Biochemist: The target is the conjugative transposon protein TcpC from Actinomyces: MCGLAAGDQQVPVQAPVGDITTIAPGVGVPVVDGAGPGIRTGISRCFAHSPTGAVVASANWMKWFSSQQRLPEVITTLMAEGEDRDRLARQVDDGWDGSTTSPVGIKGFKVDVRSSDEVVVTLAVRTGRSSDEGLVSWPVLLRWENGDWKVVAPASNAWGQEPVASVAAGGFTEWNI

The starting antibody Fv, numbered sequentially along each chain, is: VH: EVQLVESGGGLVQPGGSLRLSCAASGLTLSDYNMRWVRQAPGKGLEWVSLITSGGRTFYADSVKGRFIISRHNSKNILYLQMNSLRAEDTAVYFCARELGFDDYDVWGQGTAVTVSA VL: DIQLTQSPSFLSASVGDRVTITCRASQGSIGFFAWYQQKPGRAPKLLIYATSILESGVPSRFSGSGSGTVFTLTISSLQPEDFATYYCQQGFGKHLTFGQGTKLEIK

Computed backbone of the complex, before any changes:
Amino acid sequence: MCGLAAGDQQVPVQAPVGDITTIAPGVGVPVVDGAGPGIRTGISRCFAHSPTGAVVASANWMKWFSSQQRLPEVITTLMAEGEDRDRLARQVDDGWDGSTTSPVGIKGFKVDVRSSDEVVVTLAVRTGRSSDEGLVSWPVLLRWENGDWKVVAPASNAWGQEPVASVAAGGFTEWNI
Amino acid sequence: EVQLVESGGGLVQPGGSLRLSCAASGLTLSDYNMRWVRQAPGKGLEWVSLITSGGRTFYADSVKGRFIISRHNSKNILYLQMNSLRAEDTAVYFCARELGFDDYDVWGQGTAVTVSA
Amino acid sequence: DIQLTQSPSFLSASVGDRVTITCRASQGSIGFFAWYQQKPGRAPKLLIYATSILESGVPSRFSGSGSGTVFTLTISSLQPEDFATYYCQQGFGKHLTFGQGTKLEIK
Repeated sequence: MCGLAAGDQQVPVQAPVGDITTIAPGVGVPVVDGAGPGIRTGISRCFAHSPTGAVVASANWMKWFSSQQRLPEVITTLMAEGEDRDRLARQVDDGWDGSTTSPVGIKGFKVDVRSSDEVVVTLAVRTGRSSDEGLVSWPVLLRWENGDWKVVAPASNAWGQEPVASVAAGGFTEWNI
Repeated sequence: EVQLVESGGGLVQPGGSLRLSCAASGLTLSDYNMRWVRQAPGKGLEWVSLITSGGRTFYADSVKGRFIISRHNSKNILYLQMNSLRAEDTAVYFCARELGFDDYDVWGQGTAVTVSA
Repeated sequence: DIQLTQSPSFLSASVGDRVTITCRASQGSIGFFAWYQQKPGRAPKLLIYATSILESGVPSRFSGSGSGTVFTLTISSLQPEDFATYYCQQGFGKHLTFGQGTKLEIK
């Protein structure tokens, strides 16, 4: 339990205001007062039990995961328990050689609150291309588990990414990190 | 315009050495993960080596201990030192820039290496 | 280890035909899926990244789709310049791999 207060339960309609903390050269994660991460040593974690906390958690996970920084620890720390996570962890244990890559850029988000403990944050991401070229929607299912927001791994690594023409066309709230 | 140009290929005897170069223009090599990928005659593509933007190096099992990837940041050149060459190393060698999640958007034209007695 | 198997390995088709190339992974990957075109004596050219997004300058007759372990490349109306070998690719680190290739030839 990290002890961060739950805070405002409204779905954010604007980008969360915060800072970027560098986790590796050229790789940063968002830090938003009151929403998290409340623990910033090691894998950044501890997010508020709220829709804004889920948004910040999804972005933290995306930066860690997409940059391949410390993948085994990212999976065990930030992802929900289950067979699909364990399969992903085994794939990483078998095949990850410690190599890292540039993280995706985040350009926006959408939130679908399914319950107080289950939120889908769809991130609009780009894969190293400039501007809106190469924009992809990436739905991130989060579950409140063991006192924190955890990303749920999909079956067969089927994340549900889809191409998107622009932040505006996709109905995203703009957030550039 | 972004370009990668390989050089240094040629004919060499088994057990010999060769150093390949990959000169980059329109990009700074140290900003990107870079790979060497090879293609034996009539065969598919096989990754050989990786240098990350942070300078960590990785190798395919078939070349580990024999090949050394490196770069010279101020010259903007990527290198592949190939030692103890074998007939099965005969291939065209490409350098490629990684962009995003393991896609390779810029490739050089390749340089041919033939290992033959 | 992740293995990519393309089908068919060889395809003969006429200008104007619709062709589909399938790439099957032995298991799902955490990375994006990509397609490359290679003409004889040339370097591979990135066609599609992130499963379905066309690289800049790639004609709209190319499309990609798929999820999990099955991915496809479709050319909606084959042109003379499309006769080439096509490779799928996915993975990371040790598991970075290419499919064996699909050679697309003129009938």

Structural biologist: All structures and binding outcomes here are computed predictions, not experimental measurements.

Biochemist: What does VL G93Y do in CDR-L3?

Structural biologist: Predicted affinity falls sharply. Glycine only grazes target G95, D97 and S99. Tyrosine rests against G95, but VH contacts with target S66, D97 and S99 disappear, so the ring may crowd the interface.

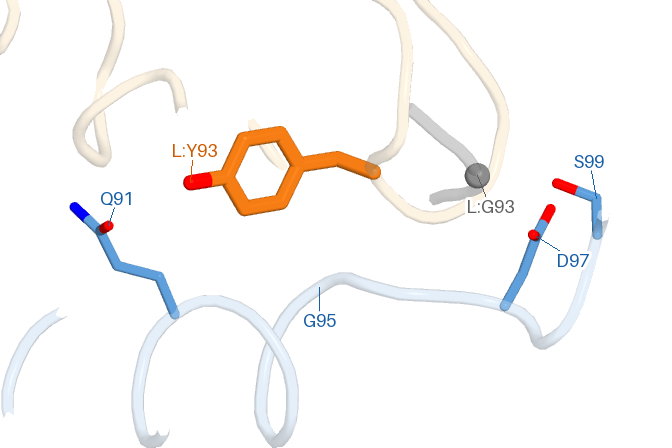
VL G93Y near target G95, D97 and S99, with the old side chain gray, the new one orange and target residues blue. The close-ups each come from a single predicted structure, whose polar contacts are dashed; some don't hold up in repeat predictions, and the text doesn't count them.

Biochemist: And its neighbour, VL F92T?

Structural biologist: It is predicted to bind worse. Phenylalanine lies against target V92, G95 and W96. Threonine hydrogen-bonds to target Q68 instead, probably a poor exchange for that nonpolar packing.

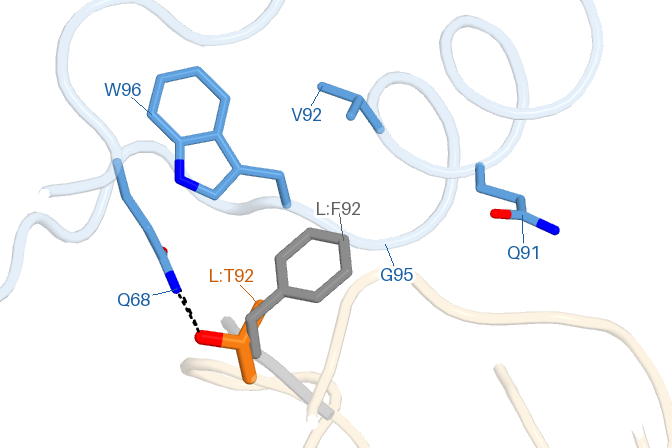
VL F92T with target Q68, V92, G95 and W96.

Biochemist: What about VL G28A in CDR-L1?

Structural biologist: Predicted affinity rises substantially, and this becomes the parent sequence. The backbone hydrogen bond to target Q91 stays, and the methyl reaches target S156. That may help, as may rearranged VH contacts around target D97 and S99.

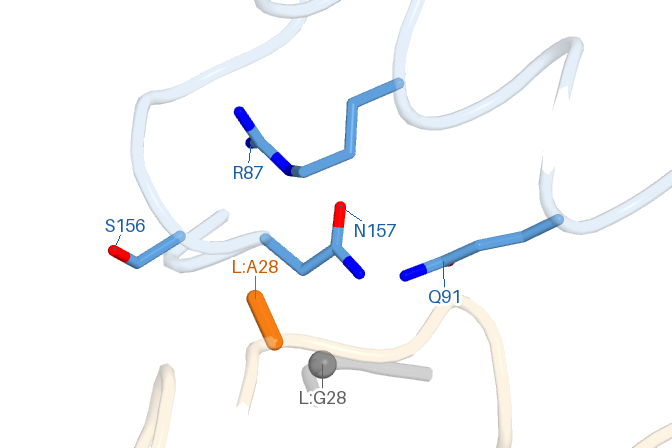
VL G28A with target Q91, S156 and N157.

Biochemist: How does VH L29V fare in CDR-H1?

Structural biologist: It is predicted to be neutral, so the parent sequence stays. Neither side chain has a lasting contact with the target.

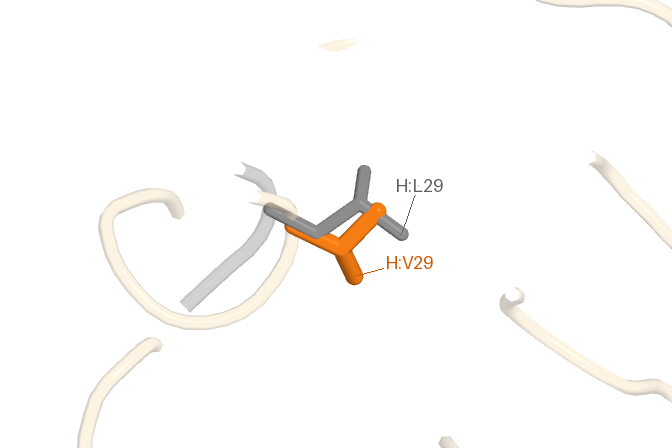
VH L29V, with no target residue close enough to draw.

Biochemist: What happens with VL F92I?

Structural biologist: It underperforms badly in silico. The parent's ring covers target L71, V92, G95 and W96, whereas isoleucine yields no reliable binding geometry. Hydrophobicity alone seems insufficient here.

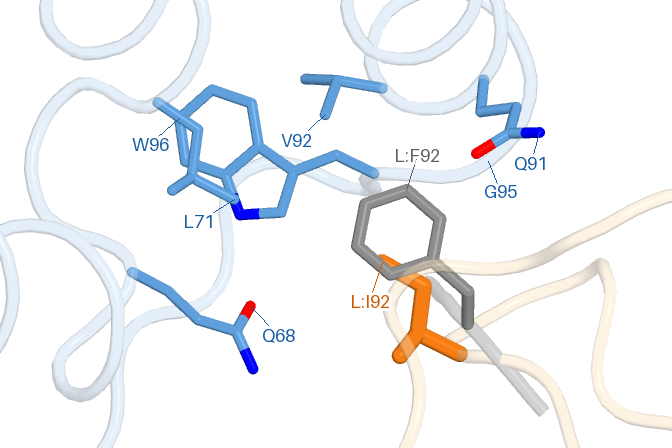
VL F92I with target L71, V92, G95 and W96.

Biochemist: This round combines VH D103Y in CDR-H3, VL I53S in CDR-L2 and VL F92Q. The result?

Structural biologist: Predicted affinity drops steeply. The swaps remove a salt bridge to target R129, an isoleucine lying against target T127, G128 and G134, and the CDR-L3 ring. The complex cannot be modelled with confidence, and no single swap can be blamed.

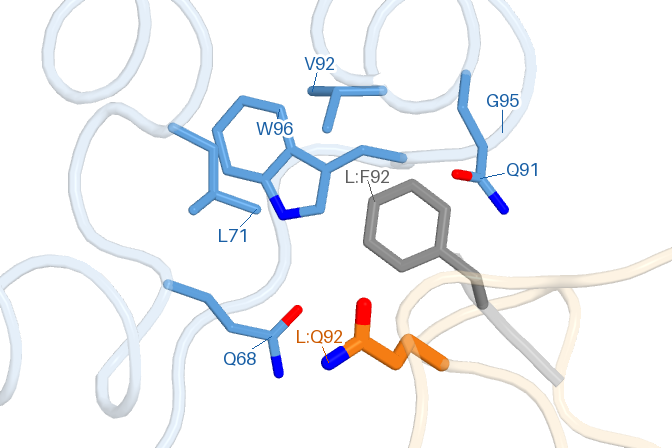
VL F92Q with target L71, V92, G95 and W96.

Biochemist: And VH L99G and VH D103E, both in CDR-H3, with VL A28G?

Structural biologist: The combination is predicted to be strongly deleterious. Glutamate keeps the salt bridge to target R129, but the glycines give up packing on target R129 and S156, and the antibody shifts. Any of these could contribute.

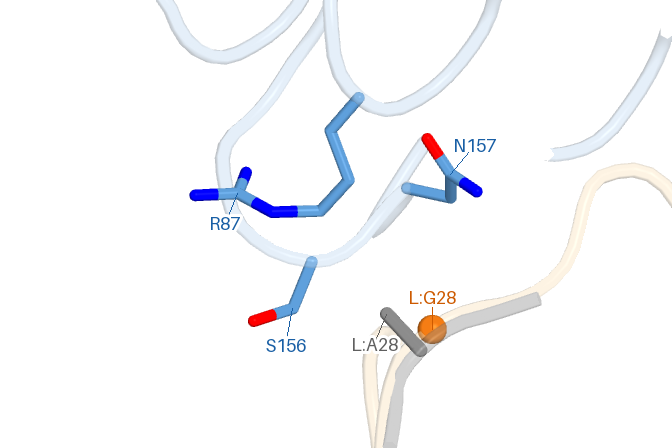
VL A28G with target R87, S156 and N157.

Biochemist: What of VH G100W in CDR-H3, with VL S29G in CDR-L1 and VL F92W?

Structural biologist: That design is predicted to bind far worse. VH W100 reaches target S66, V104 and T127, where glycine only brushed T101. VL G29 keeps the backbone bond to target N157, and VL W92 keeps the old ring's contacts, adding target Q68. VL I30 loses its bond to target Q91, so the added bulk may displace neighbours.

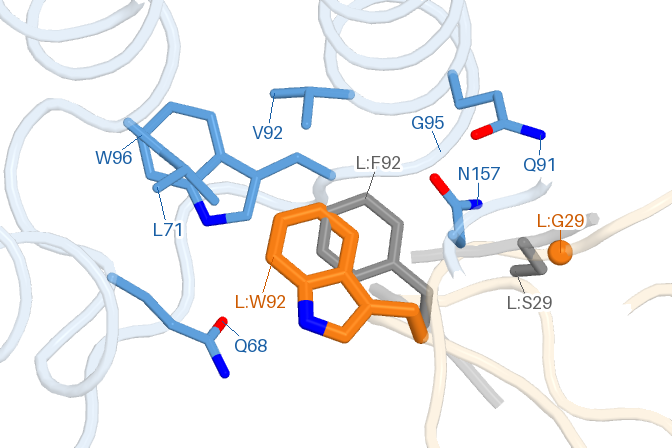
VL F92W and VL S29G with target Q68, L71, W96 and N157.

Biochemist: How about VH F101Y and VH D102Y in CDR-H3, with VL A28G?

Structural biologist: Together they outperform the parent sequence in silico, and all three carry forward. VH Y101 still touches target T127 and adds a hydrogen bond to its backbone. VH Y102 bonds to target Q68, where aspartate had no stable partner. VL G28 loses target S156 but holds Q91. Since alanine was favored there earlier, the tyrosines plausibly supply the gain, though neither is tested alone.

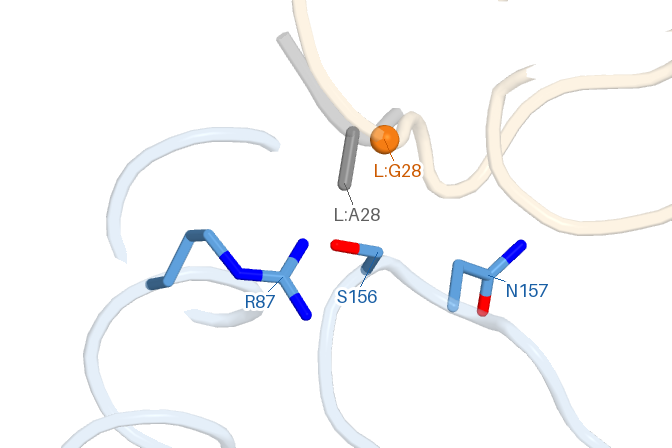
VL A28G with target R87, S156 and N157.

Biochemist: What does VH D103E do by itself?

Structural biologist: Predicted affinity falls. Glutamate preserves the salt bridge to target R129 and adds contact with T127, but the antibody shifts and VH loses contacts with target D97 and S99. The shorter acid seems to suit the spacing better.

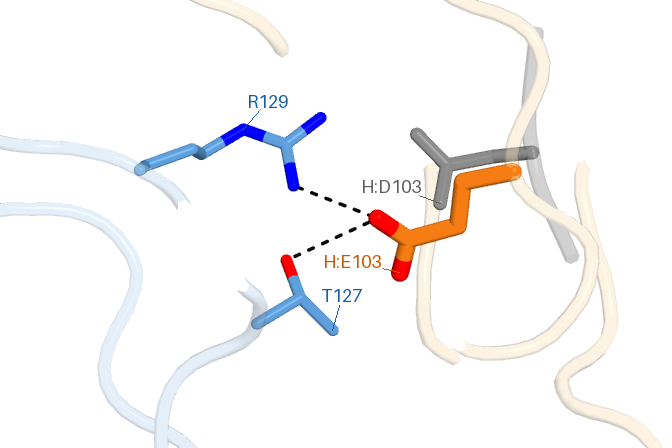
VH D103E with target T127 and R129, the old binder overlaid on the new pose.

Biochemist: And VL Y49E, in the framework?

Structural biologist: It is predicted to be highly deleterious. Tyrosine lies along target R129 and hydrogen-bonds to its backbone. Glutamate bonds to target T127 instead, forming no salt bridge. With acids already nearby, the arginine probably gains more from a ring.

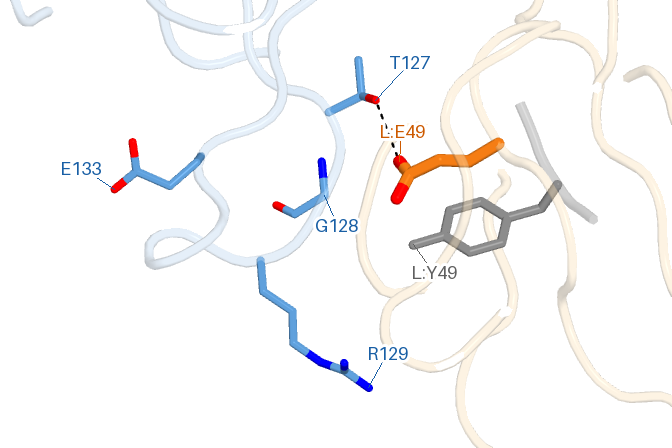
VL Y49E with target T127, G128 and R129.

Biochemist: What comes of VH Y102K?

Structural biologist: It underperforms in silico. Lysine trades the hydrogen bond to target Q68 for a salt bridge to D97 and contacts with S99 and T101. These may not repay the cost of stripping water from a flexible, charged side chain.

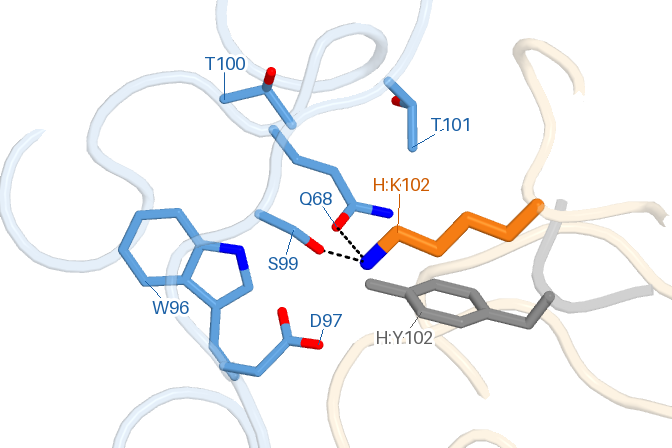
VH Y102K with target Q68, D97, S99 and T101.

Biochemist: How do VH F58W in CDR-H2, VL G28N and VL Y49G fare together?

Structural biologist: Predicted affinity falls a long way. Asparagine keeps the bond to target Q91 and gains one to S156, but tryptophan loosens the packing on target D97, and glycine abandons target R129. Losing VL Y49 again is a plausible cause, though not isolated.

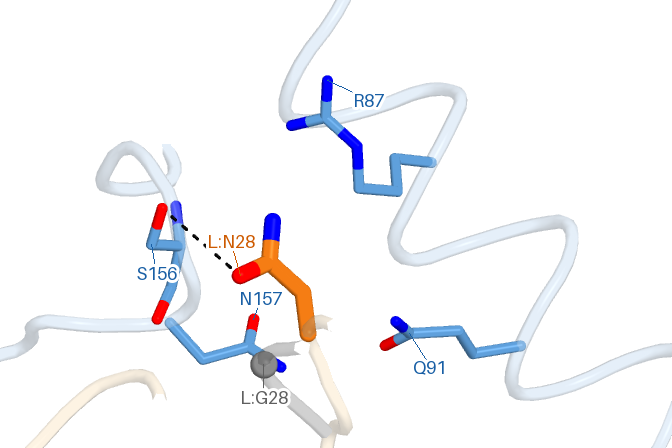
VL G28N with target Q91, S156 and N157.

Biochemist: And VL F92H?

Structural biologist: It is predicted to bind much worse. Histidine only skims target Q68, G95 and S99, and the antibody sits differently. A smaller, polar ring apparently cannot replace phenylalanine against target L71, V92 and W96.

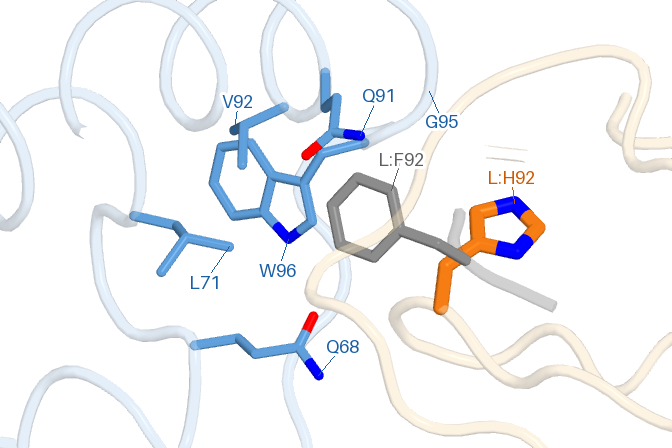
VL F92H with target L71, V92, G95 and W96.

Biochemist: What about VL E55D in CDR-L2?

Structural biologist: Predicted affinity is essentially unchanged, so glutamate stays. Aspartate hardly reaches target R129, suggesting that this salt bridge adds little while VH D103 engages the same arginine.

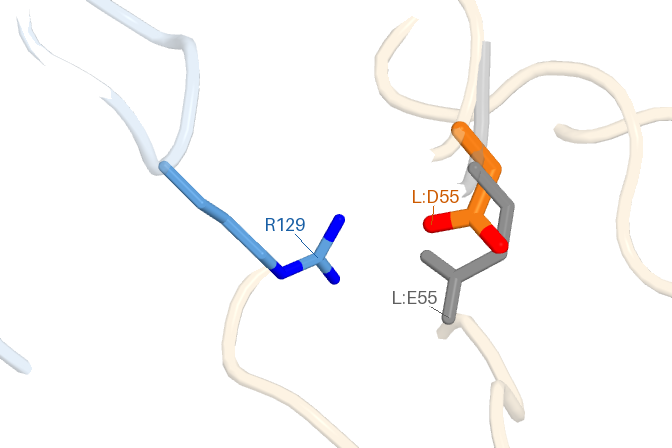
VL E55D with target R129.

Biochemist: And VL I53S alone?

Structural biologist: It is predicted to be beneficial and joins the parent sequence. Isoleucine only rested against target T127 and G128, whereas serine hydrogen-bonds to T127 and the G128 backbone. VL S67 also gains bonds to the backbone of target W159 and G160. A small hydroxyl seems to suit this loop, so the earlier combination probably suffered from its other swaps.

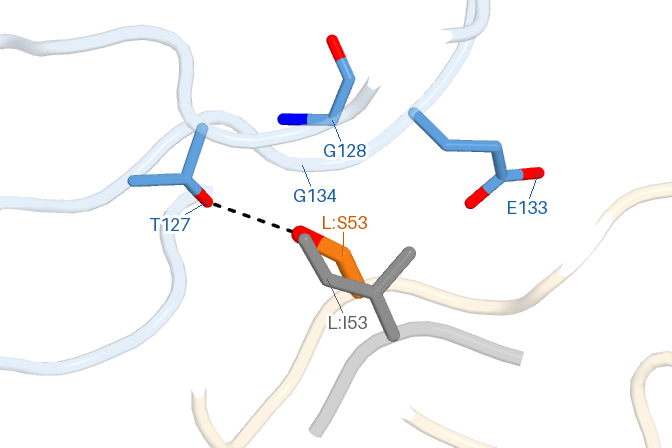
VL I53S with target T127, G128 and G134.

Biochemist: What does VL I30V do in CDR-L1?

Structural biologist: It is predicted to be neutral and is not kept. Valine retains target L88 and the backbone bond to Q91 while trading F65 for V92, apparently an even exchange.

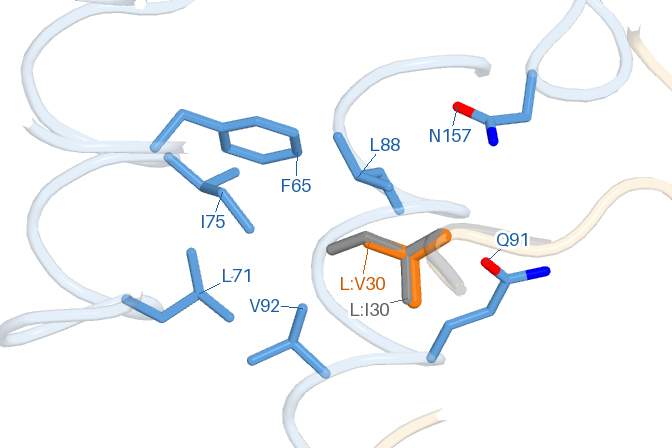
VL I30V with target F65, L88, Q91 and V92.

Biochemist: Which design is best overall?

Structural biologist: The one with VH F101Y, VH D102Y and VL I53S, and glycine restored at VL 28. It is predicted to bind far better than the start, with a confidently modelled interface: VH: EVQLVESGGGLVQPGGSLRLSCAASGLTLSDYNMRWVRQAPGKGLEWVSLITSGGRTFYADSVKGRFIISRHNSKNILYLQMNSLRAEDTAVYFCARELGYYDYDVWGQGTAVTVSA VL: DIQLTQSPSFLSASVGDRVTITCRASQGSIGFFAWYQQKPGRAPKLLIYATSSLESGVPSRFSGSGSGTVFTLTISSLQPEDFATYYCQQGFGKHLTFGQGTKLEIK

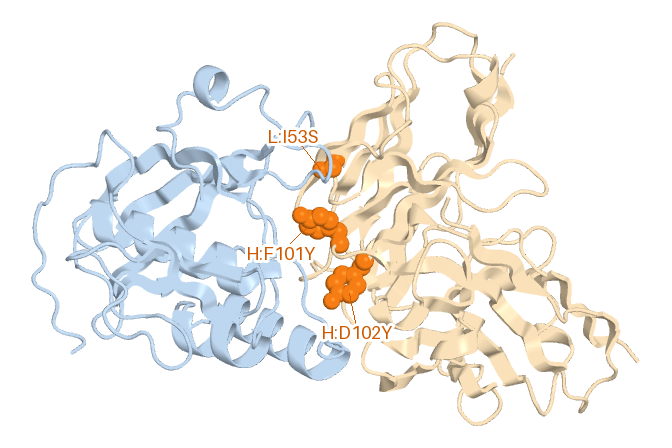
The final complex, with the target pale blue, the binder pale orange and side chains that differ from the start as orange spheres.

Biochemist: So what does this target want from a binder?

Structural biologist: The predictions favor phenylalanine at VL 92 against target L71, V92, G95 and W96, and isoleucine or valine at VL 30 against target L88. Around target T127 to R129, they favor tyrosine at VL 49, serine at VL 53 and aspartate at VH 103. Tyrosines at VH 101 and 102 are favored as a pair, bonding to target T127 and Q68. Glycine or alanine at VL 28 holds target Q91 through the backbone; alanine is predicted to help earlier but is untested alongside those tyrosines.

They argue against smaller or polar residues at VL 92, bulk at VL 93, removing the ring at VL 49, lengthening the acid at VH 103 and lysine at VH 102. A new hydrogen bond or salt bridge often fails to raise predicted affinity when existing packing is lost.